The surface this binder covers is a patch of helices on a histidine-containing phosphotransfer protein from a plant of the mimosoid clade. Segments near the two ends of the target's chain offer leucine, isoleucine, methionine and tyrosine side chains, bordered by arginines and acidic residues. The binder is a 65-residue minibinder that meets this patch with two helices.

Target sequence: MTLQILKGLHQDYLNSLLDEGILNEQFNRIHSERRNEEPADSVVKLIESYFKDVEAILSDLSSHDDNKSKIDLTKLSALAREIQDKSKSIGAEHVKNACPPLIEACEENHKRKFDRSLMWVTTEFSSTKTKLEAYVRMERRIMRYTEPRVESSSSSS

Starting binder sequence: MSLREVRADVADLEFIEKGVLESLMAKYLKAKGEGDERLARAVRNEMKGAIALFKAQRDEVRAML

A model of the two together, with the target as the first chain:
């Protein structure tokens, strides 16, 4: 009974993220397909890989040098496109939608637009990460209820 | 569970509950604005149910101390 209640509340939370539009139907499809046919932590690993990849890209974009060649602008644009592609793939709609102005700013070599657009992507990613981390922690809580007692002995504290 | 772990789990449940209830409140207000009183009442009942279930889960986590 408790496990079914937790699963129901977890689904209600996912639905709230879909209703807000932070996540789209692609995420819902991934969640549905991987939960039934993959190792239990498959969705969790996908989400955590997304965070790691985007954080690294945002760090690279934030540390760029003002002395830009044409090759450097192409690299910055490719990094911004990578954020967009990864966000589309996982269904992170708000982060995906923040990317086009950043891509344009890179291609235009437009410093003020780049700074503003990078802040928007960073803000949307931070908000999305906070909400998806709560989703992941609830998933892990559900897994604790379904696991054999093998792992319980020394993992407290 | 440690006290720190219990507090973190309770905080997570509270954060998730806030998201769920905000979504349901938006649906409620939309139904009221459209004059769909039957839907509005159904959503309000769903909110009451969610509040009760989240409370039960927090109480269960606290009992793990």
């Amino acid at each position: 009974m408790t496990l079914q209640i937790l699963k129901g509340l977890h689904q209600d939370y996912l639905n709230s993220l879909l209703d807000e539009g932070i996540l789209n139907e692609q995420f819902n499809r991934i969640h549905s397909e991987r939960r039934n046919e993959e190792p239990a932590d498959s969705v969790v690993k996908l989400i955590e890989s997304y965070f790691k990849d985007v954080e690294a890209i945002l760090s690279d974009l934030s540390s760029h040098d003002d002395n830009k060649s044409k090759i450097d602008l192409t690299k910055l644009s490719a990094l911004a496109r990578e954020i967009q592609d990864k966000s589309k793939s996982i269904g992170a709609e708000h982060v995906k939608n923040a990317c086009p102005p950043l891509i344009e700013a890179c291609e235009e070599n437009h410093k003020r637009k780049f700074d503003r657009s990078l802040m928007w992507v960073t803000t949307e990613f931070s908000s999305t990460k906070t909400k998806l981390e709560a989703y992941v922690r609830m998933e892990r809580r559900i897994m604790r209820y379904t696991e054999p007692r093998v792992e319980s002995s020394s993992s407290s504290s | 569970m440690s006290l720190r772990e219990v507090r973190a789990d309770v905080a997570d449940l509270e954060f998730i509950e806030k998201g769920v209830l905000e979504s349901l409140m938006a649906k409620y207000l939309k139904a009221k604005g459209e004059g769909d009183e039957r839907l509005a009442r159904a959503v309000r009942n769903e909110m009451k149910g969610a509040i009760a279930l989240f409370k039960a889960q927090r109480d269960e986590v606290r009992a793990m101390l």

Every structure and binding outcome here comes from prediction, and none from measurement. Each variant is compared with the reference, the best design so far, which at first is the starting binder.

Q: Would you expect V20A to help this binder engage the target?

A: No, it is predicted to hinder engagement. Val20, on the binder's first helix, rests against the target's Asp12 and Tyr13. Alanine has two fewer methyl groups and probably covers them less well, though the variant yields no reliable binding arrangement to inspect.

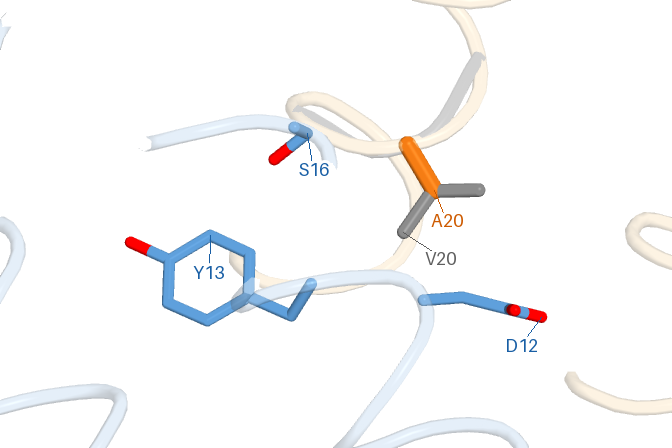
V20A is overlaid on the reference pose near target Asp12, Tyr13 and Ser16, with the old side chain gray, the new one orange and target residues blue. Only one of the repeated predictions is pictured each time, with dashes for its possible hydrogen bonds; the discussion ignores those that don't recur across predictions.

Q: Does F15S do anything to binding at all?

A: Yes, it greatly weakens predicted binding. Phe15 on the first helix lies over the target's Thr130 and Ala134, and with serine the binder cannot be placed with confidence. A small polar group is presumably a poor replacement for a broad nonpolar ring.

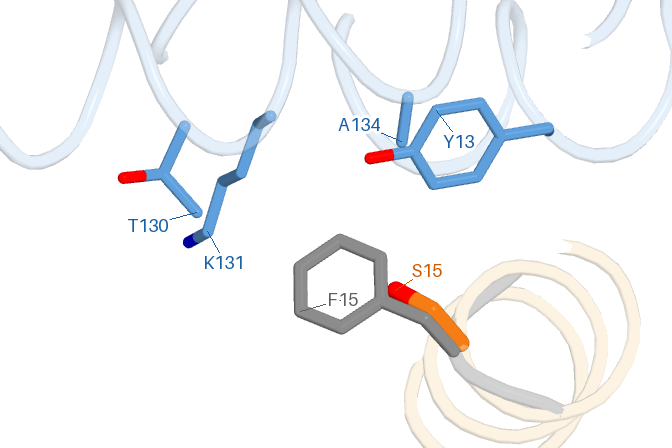
F15S is overlaid on the reference pose beside target Tyr13, Thr130, Lys131 and Ala134.

Q: How would you rate F54V: helps, hurts, or neutral?

A: It hurts badly in the prediction. Phe54, on the binder's second helix, touches the target's Leu9, and the valine variant has no dependable pose. Valine is hydrophobic too, which suggests that reach or shape also matters here.

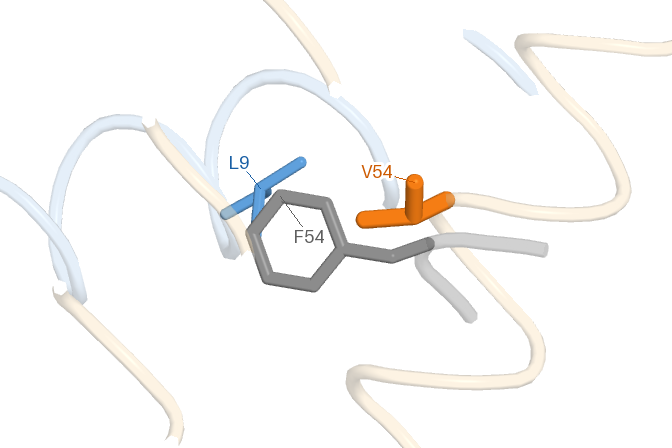
F54V is shown with target Leu9.

Q: Would ordering Q57K give us a better binder than we have now?

A: No, we should expect a far worse one. Although polar, Gln57 on the second helix nestles among the target's Ile5, Leu6 and Leu9. Lysine gives no trustworthy complex, possibly because a charge is costly to bury among these residues.

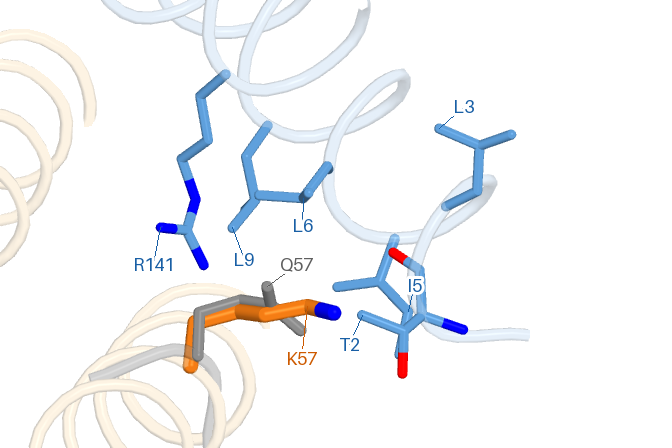
Q57K is overlaid on the reference pose near target Ile5, Leu6, Leu9 and Arg141.

Q: Does the E5M variant hold on to the target more tightly?

A: Seemingly not; its modelled grip stays similar. Glu5 on the first helix only grazes the target's Ser156, and methionine finds no lasting partner. The binder shifts, gaining some contacts and losing others, with no evident net benefit. The reference keeps Glu5.

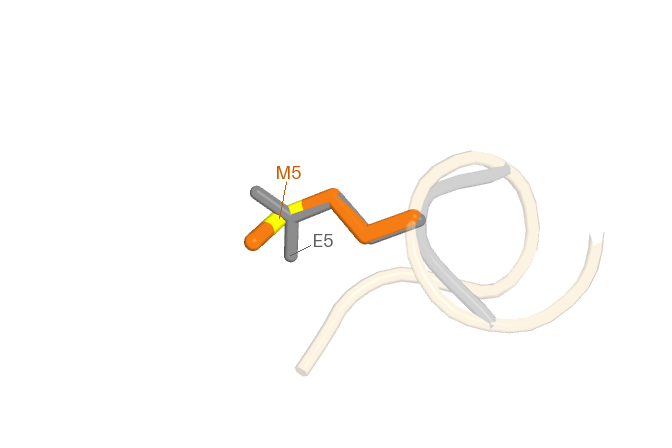
E5M is shown with the old binder overlaid on the new pose and no target residue close enough to draw.

Q: What is the verdict on Q57W?

A: Strongly detrimental, as computed. Tryptophan might seem suited to the target's Ile5, Leu6 and Leu9, which the binder's Gln57 touches, yet no convincing pose emerges. Its rigid double ring may simply not fit where the slender glutamine does.

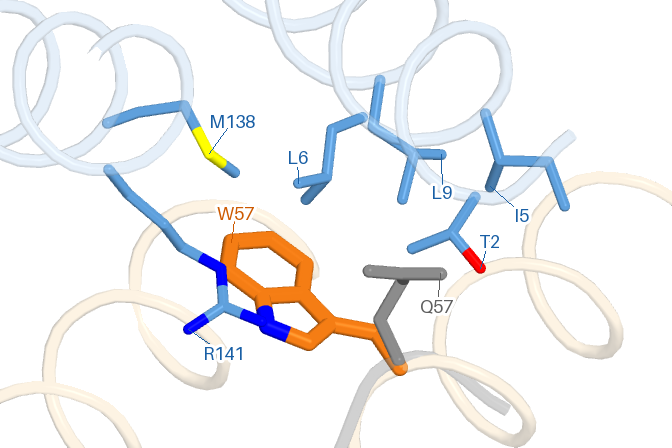
Q57W is overlaid on the reference pose among target Ile5, Leu6, Leu9 and Met138.

Q: Would you expect D9A to help the binder engage?

A: No, predicted engagement suffers severely. Asp9 on the first helix forms salt bridges with the target's Arg141 and Arg144. Alanine cannot pair with either, and the binder's placement becomes uncertain, suggesting that these charges help anchor it.

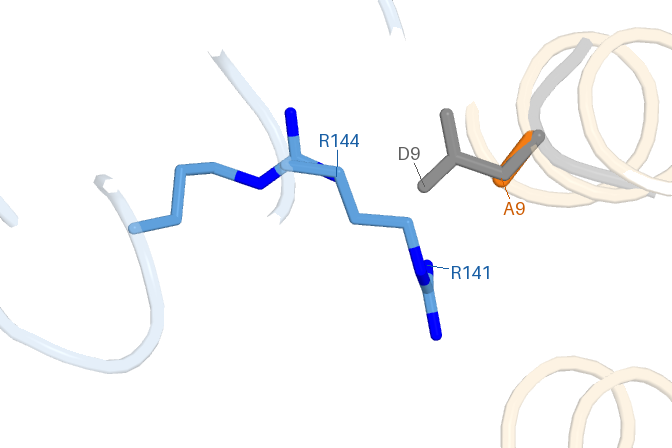
D9A is overlaid on the reference pose beside target Arg141 and Arg144.

Q: Does E60W do anything to binding?

A: Yes, it strengthens predicted binding. Glu60 on the second helix makes a hydrogen bond to the target's Thr2, whereas tryptophan lies against both Thr2 and Tyr145. The large ring spans the two target segments and plausibly buries enough surface to repay the lost bond. This variant becomes the reference.

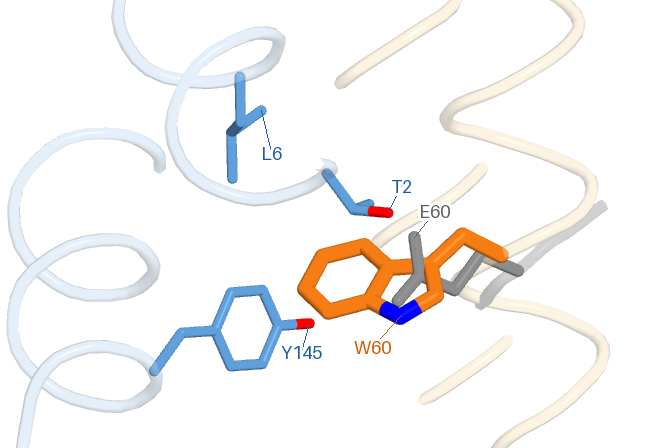
E60W is shown with target Thr2, Leu6 and Tyr145.

Q: Does L53F help, hurt, or make no difference?

A: It helps, by prediction. Leu53 on the second helix touches the target's Ile5 and Leu9; phenylalanine keeps both and reaches Thr2 and Leu6 as well.

The binder also resettles. Its Leu13 moves from target Met138 to Arg141, and its Phe15 gains target Glu133 and Arg137, while its Asp9 and Ile16 lose packing against target Arg141 and Tyr13, respectively. The gain may therefore reflect both fuller hydrophobic coverage and the new seating. Phe53 joins Trp60 in the reference.

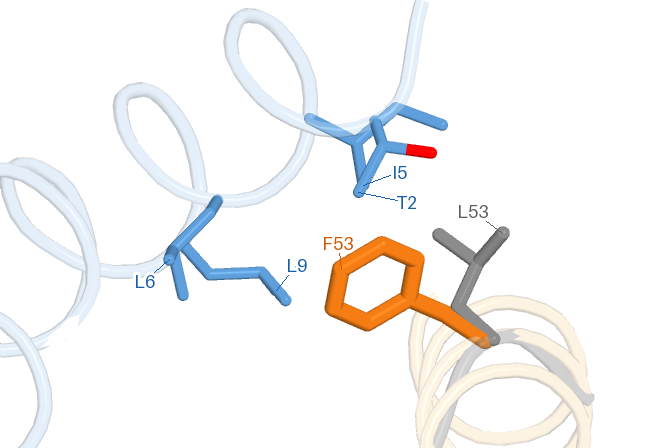
L53F is shown near target Thr2, Ile5, Leu6 and Leu9, with the old binder overlaid on the new pose.

Q: Would ordering L13M give us a better binder?

A: No, it is predicted to be far worse. Leu13 on the first helix leans on the target's Arg141, and methionine does the same. The contacts do not explain so large a drop.

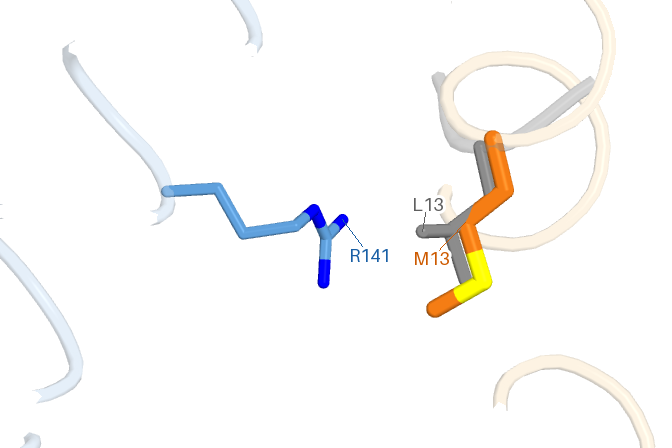
L13M is shown with target Arg141.

Q: Does the variant with S23A and L24K hold the target more tightly?

A: Seemingly yes; its computed grip tightens. On the first helix, Ser23 touches the target's Tyr13 and hydrogen-bonds to its Ser16, while alanine keeps only the tyrosine contact. Next door, Leu24 has no consistent partner, but lysine forms a salt bridge with the target's Asp12.

The new charge pair could help, as could alanine's preference for helices, but neither substitution is tested alone. Both are carried into the reference.

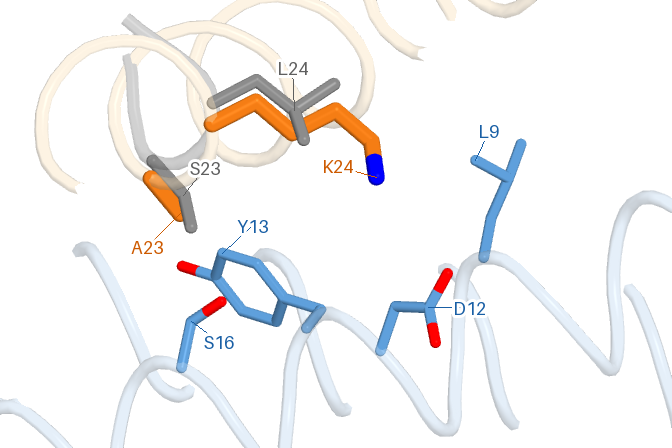
S23A and L24K are shown with target Leu9, Asp12, Tyr13 and Ser16.

Q: What is the verdict on D12N together with V20I?

A: Highly detrimental in the prediction. The binder's own Asp12, on the first helix, forms salt bridges with target Arg137 and Arg141. Asparagine still lies against Arg137 and hydrogen-bonds to Arg141 and the backbone of target Ala134, but it has no charge.

The binder's Val20, which in this reference touches target Met138, becomes an isoleucine against target Leu9, Asp12 and Tyr13. The pose moves too, taking binder Phe15 away from target Glu133 and Arg137. Lost charge pairing is a plausible cause, but this variant cannot separate the two substitutions.

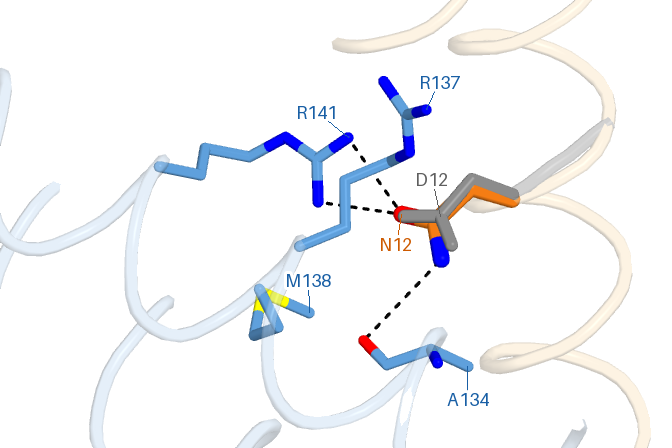
D12N is shown near target Ala134, Arg137, Met138 and Arg141, with the old binder overlaid on the new pose.

Q: Would you expect V20F with F53L to help engagement?

A: No, the pair is predicted to hinder it greatly. Phenylalanine at binder position 20 keeps target Met138 and adds Leu9 and Tyr13. At position 53, however, leucine retains only target Ile5, giving up Leu6 and Leu9. New contacts on one helix may fail to offset losses on the other, though either substitution could contribute to the drop.

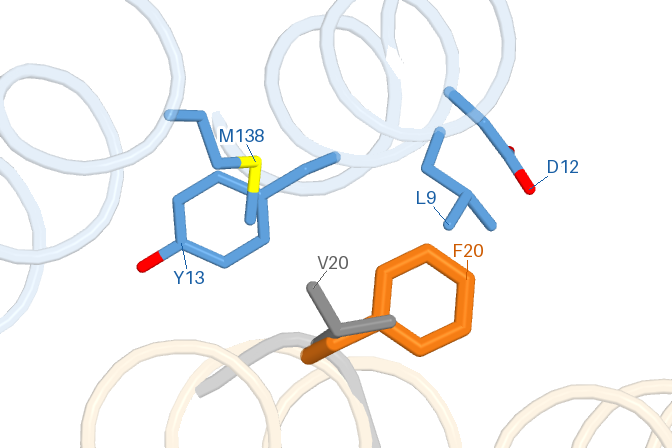
V20F is shown with target Leu9, Asp12, Tyr13 and Met138.

Q: Does Q57F do anything to binding at all?

A: Yes, it sharply weakens modelled binding. In this reference the binder's Gln57 merely brushes target Tyr145, yet phenylalanine leaves no credible pose. With lysine and tryptophan also faring poorly in the starting binder, the position seems to have little tolerance for longer or bulkier side chains.

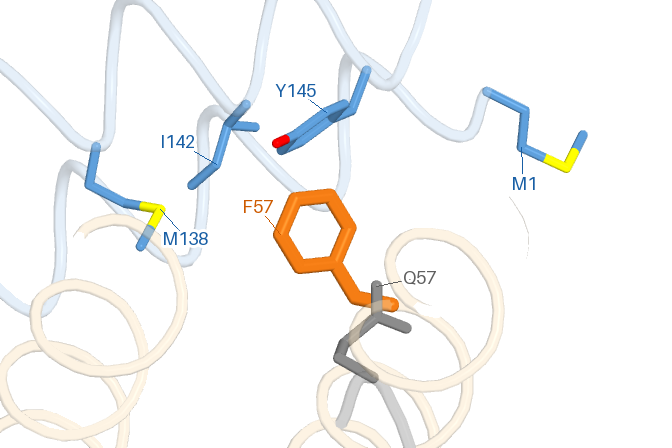
Q57F is shown with target Met1, Met138, Ile142 and Tyr145.

Q: How would you rate D12Q: helps, hurts, or neutral?

A: It hurts predicted binding a great deal. The binder's Asp12 pairs with target Arg137 and Arg141, whereas glutamine holds no stable contact. The binder shifts, and its Asp9 loses a backbone hydrogen bond with Arg141. This single substitution supports the inference that position 12 needs its negative charge.

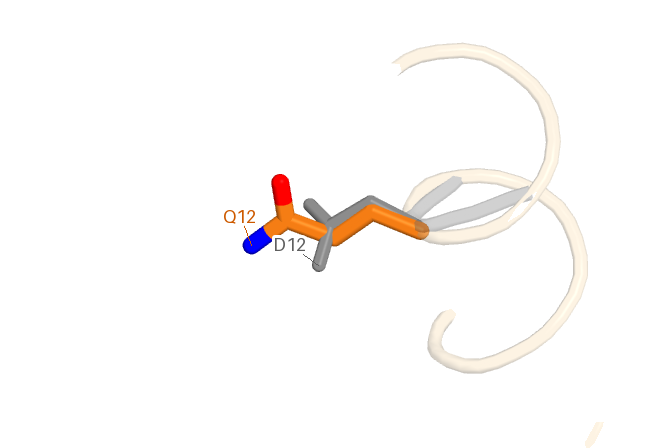
D12Q is shown with the old binder overlaid on the new pose and no target residue near enough to draw.

Q: Would ordering F54S improve on the binder we have?

A: No, the expected result is a far worse binder. Serine removes the ring that binder Phe54 sets against target Leu9, and no reliable complex results. As with valine, a smaller side chain probably leaves that leucine poorly covered.

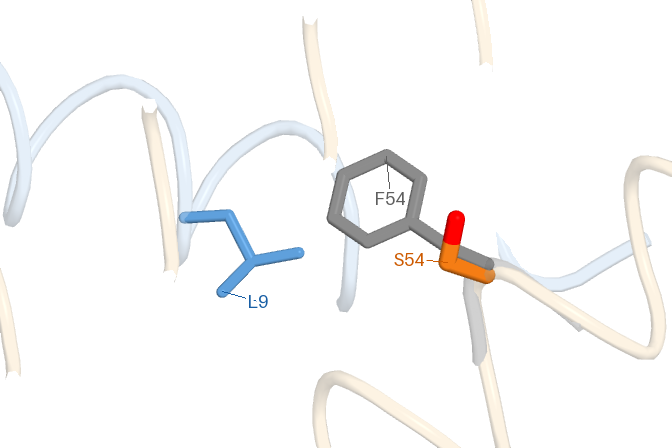
F54S is overlaid on the reference pose beside target Leu9.

Q: Does F53L alone make the binder hold on more tightly?

A: Seemingly not; its predicted grip loosens greatly. Leucine keeps target Ile5 and Leu9 but loses Leu6. The earlier resettling largely reverses: binder Leu13 returns from target Arg141 to Met138, and binder Phe15 leaves target Glu133 and Arg137. The ring at 53 thus appears to influence how both helices sit. Its loss could also account for the result with V20F, whose own effect remains unknown.

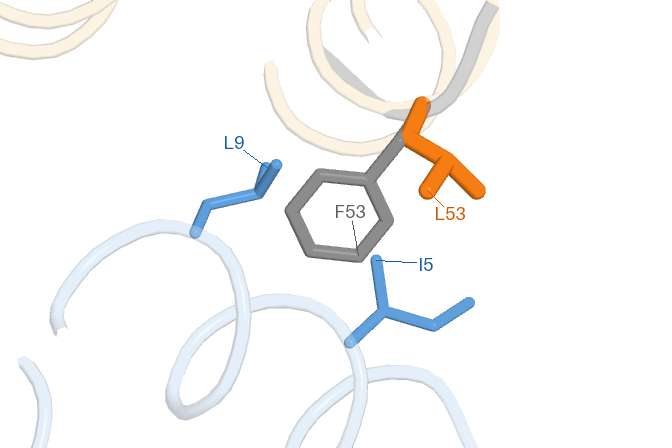
F53L is shown near target Ile5 and Leu9, with the old binder overlaid on the new pose.

Q: What is the verdict on F53V?

A: Detrimental, as computed. Valine touches target Ile5 and Leu9 but misses Leu6, again suggesting that phenylalanine's reach matters. The contacts do not show why valine costs less than leucine.

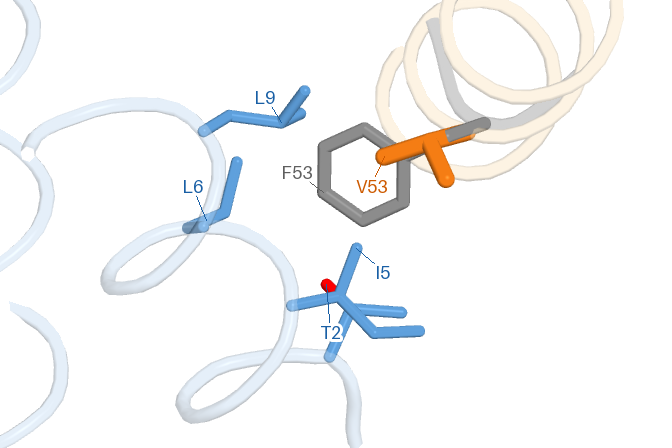
F53V is shown with target Thr2, Ile5, Leu6 and Leu9.

The best design overall carries S23A, L24K, L53F and E60W. It ranks far above the starting binder, and its interface is predicted with confidence.

Final binder sequence: MSLREVRADVADLEFIEKGVLEAKMAKYLKAKGEGDERLARAVRNEMKGAIAFFKAQRDWVRAML

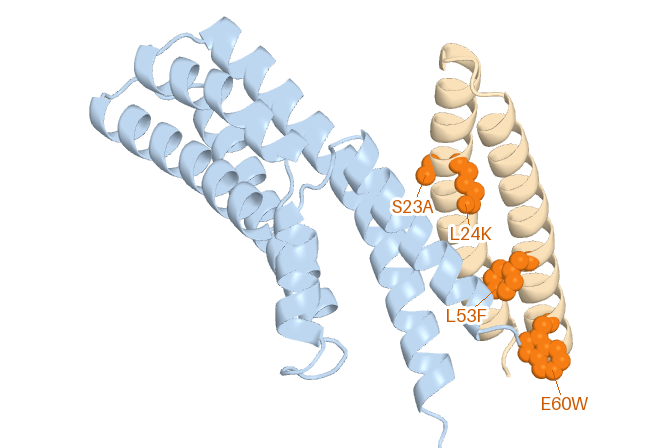
The whole final complex is shown with the target pale blue, the binder pale orange and the side chains that differ from the start as orange spheres.

On the binder's first helix, the predictions favor aspartates at 9 and 12, facing the target's Arg137, Arg141 and Arg144. Beside them, they favor Leu13 against target Arg141 and the ring of Phe15 across target Glu133, Ala134 and Arg137. The binder's Ile16, which is never varied, and Val20 cover target Met138. Ala23 and Lys24 are favored as a pair, placing a small side chain at target Tyr13 and a positive charge at target Asp12.

On the second helix, the predictions favor phenylalanines at 53 and 54 over the target's hydrophobic patch of Ile5, Leu6 and Leu9, with glutamine kept at 57. Tryptophan is preferred to glutamate at 60, although its contacts are not among the steady ones in the final complex.

They argue against neutralizing either aspartate, shrinking the side chains at 15, 20, 53 or 54, putting methionine at 13, or placing lysine or a bulky ring at 57. The binder they favor offers acids to the target's arginines and closely fitting nonpolar side chains to its hydrophobic surface.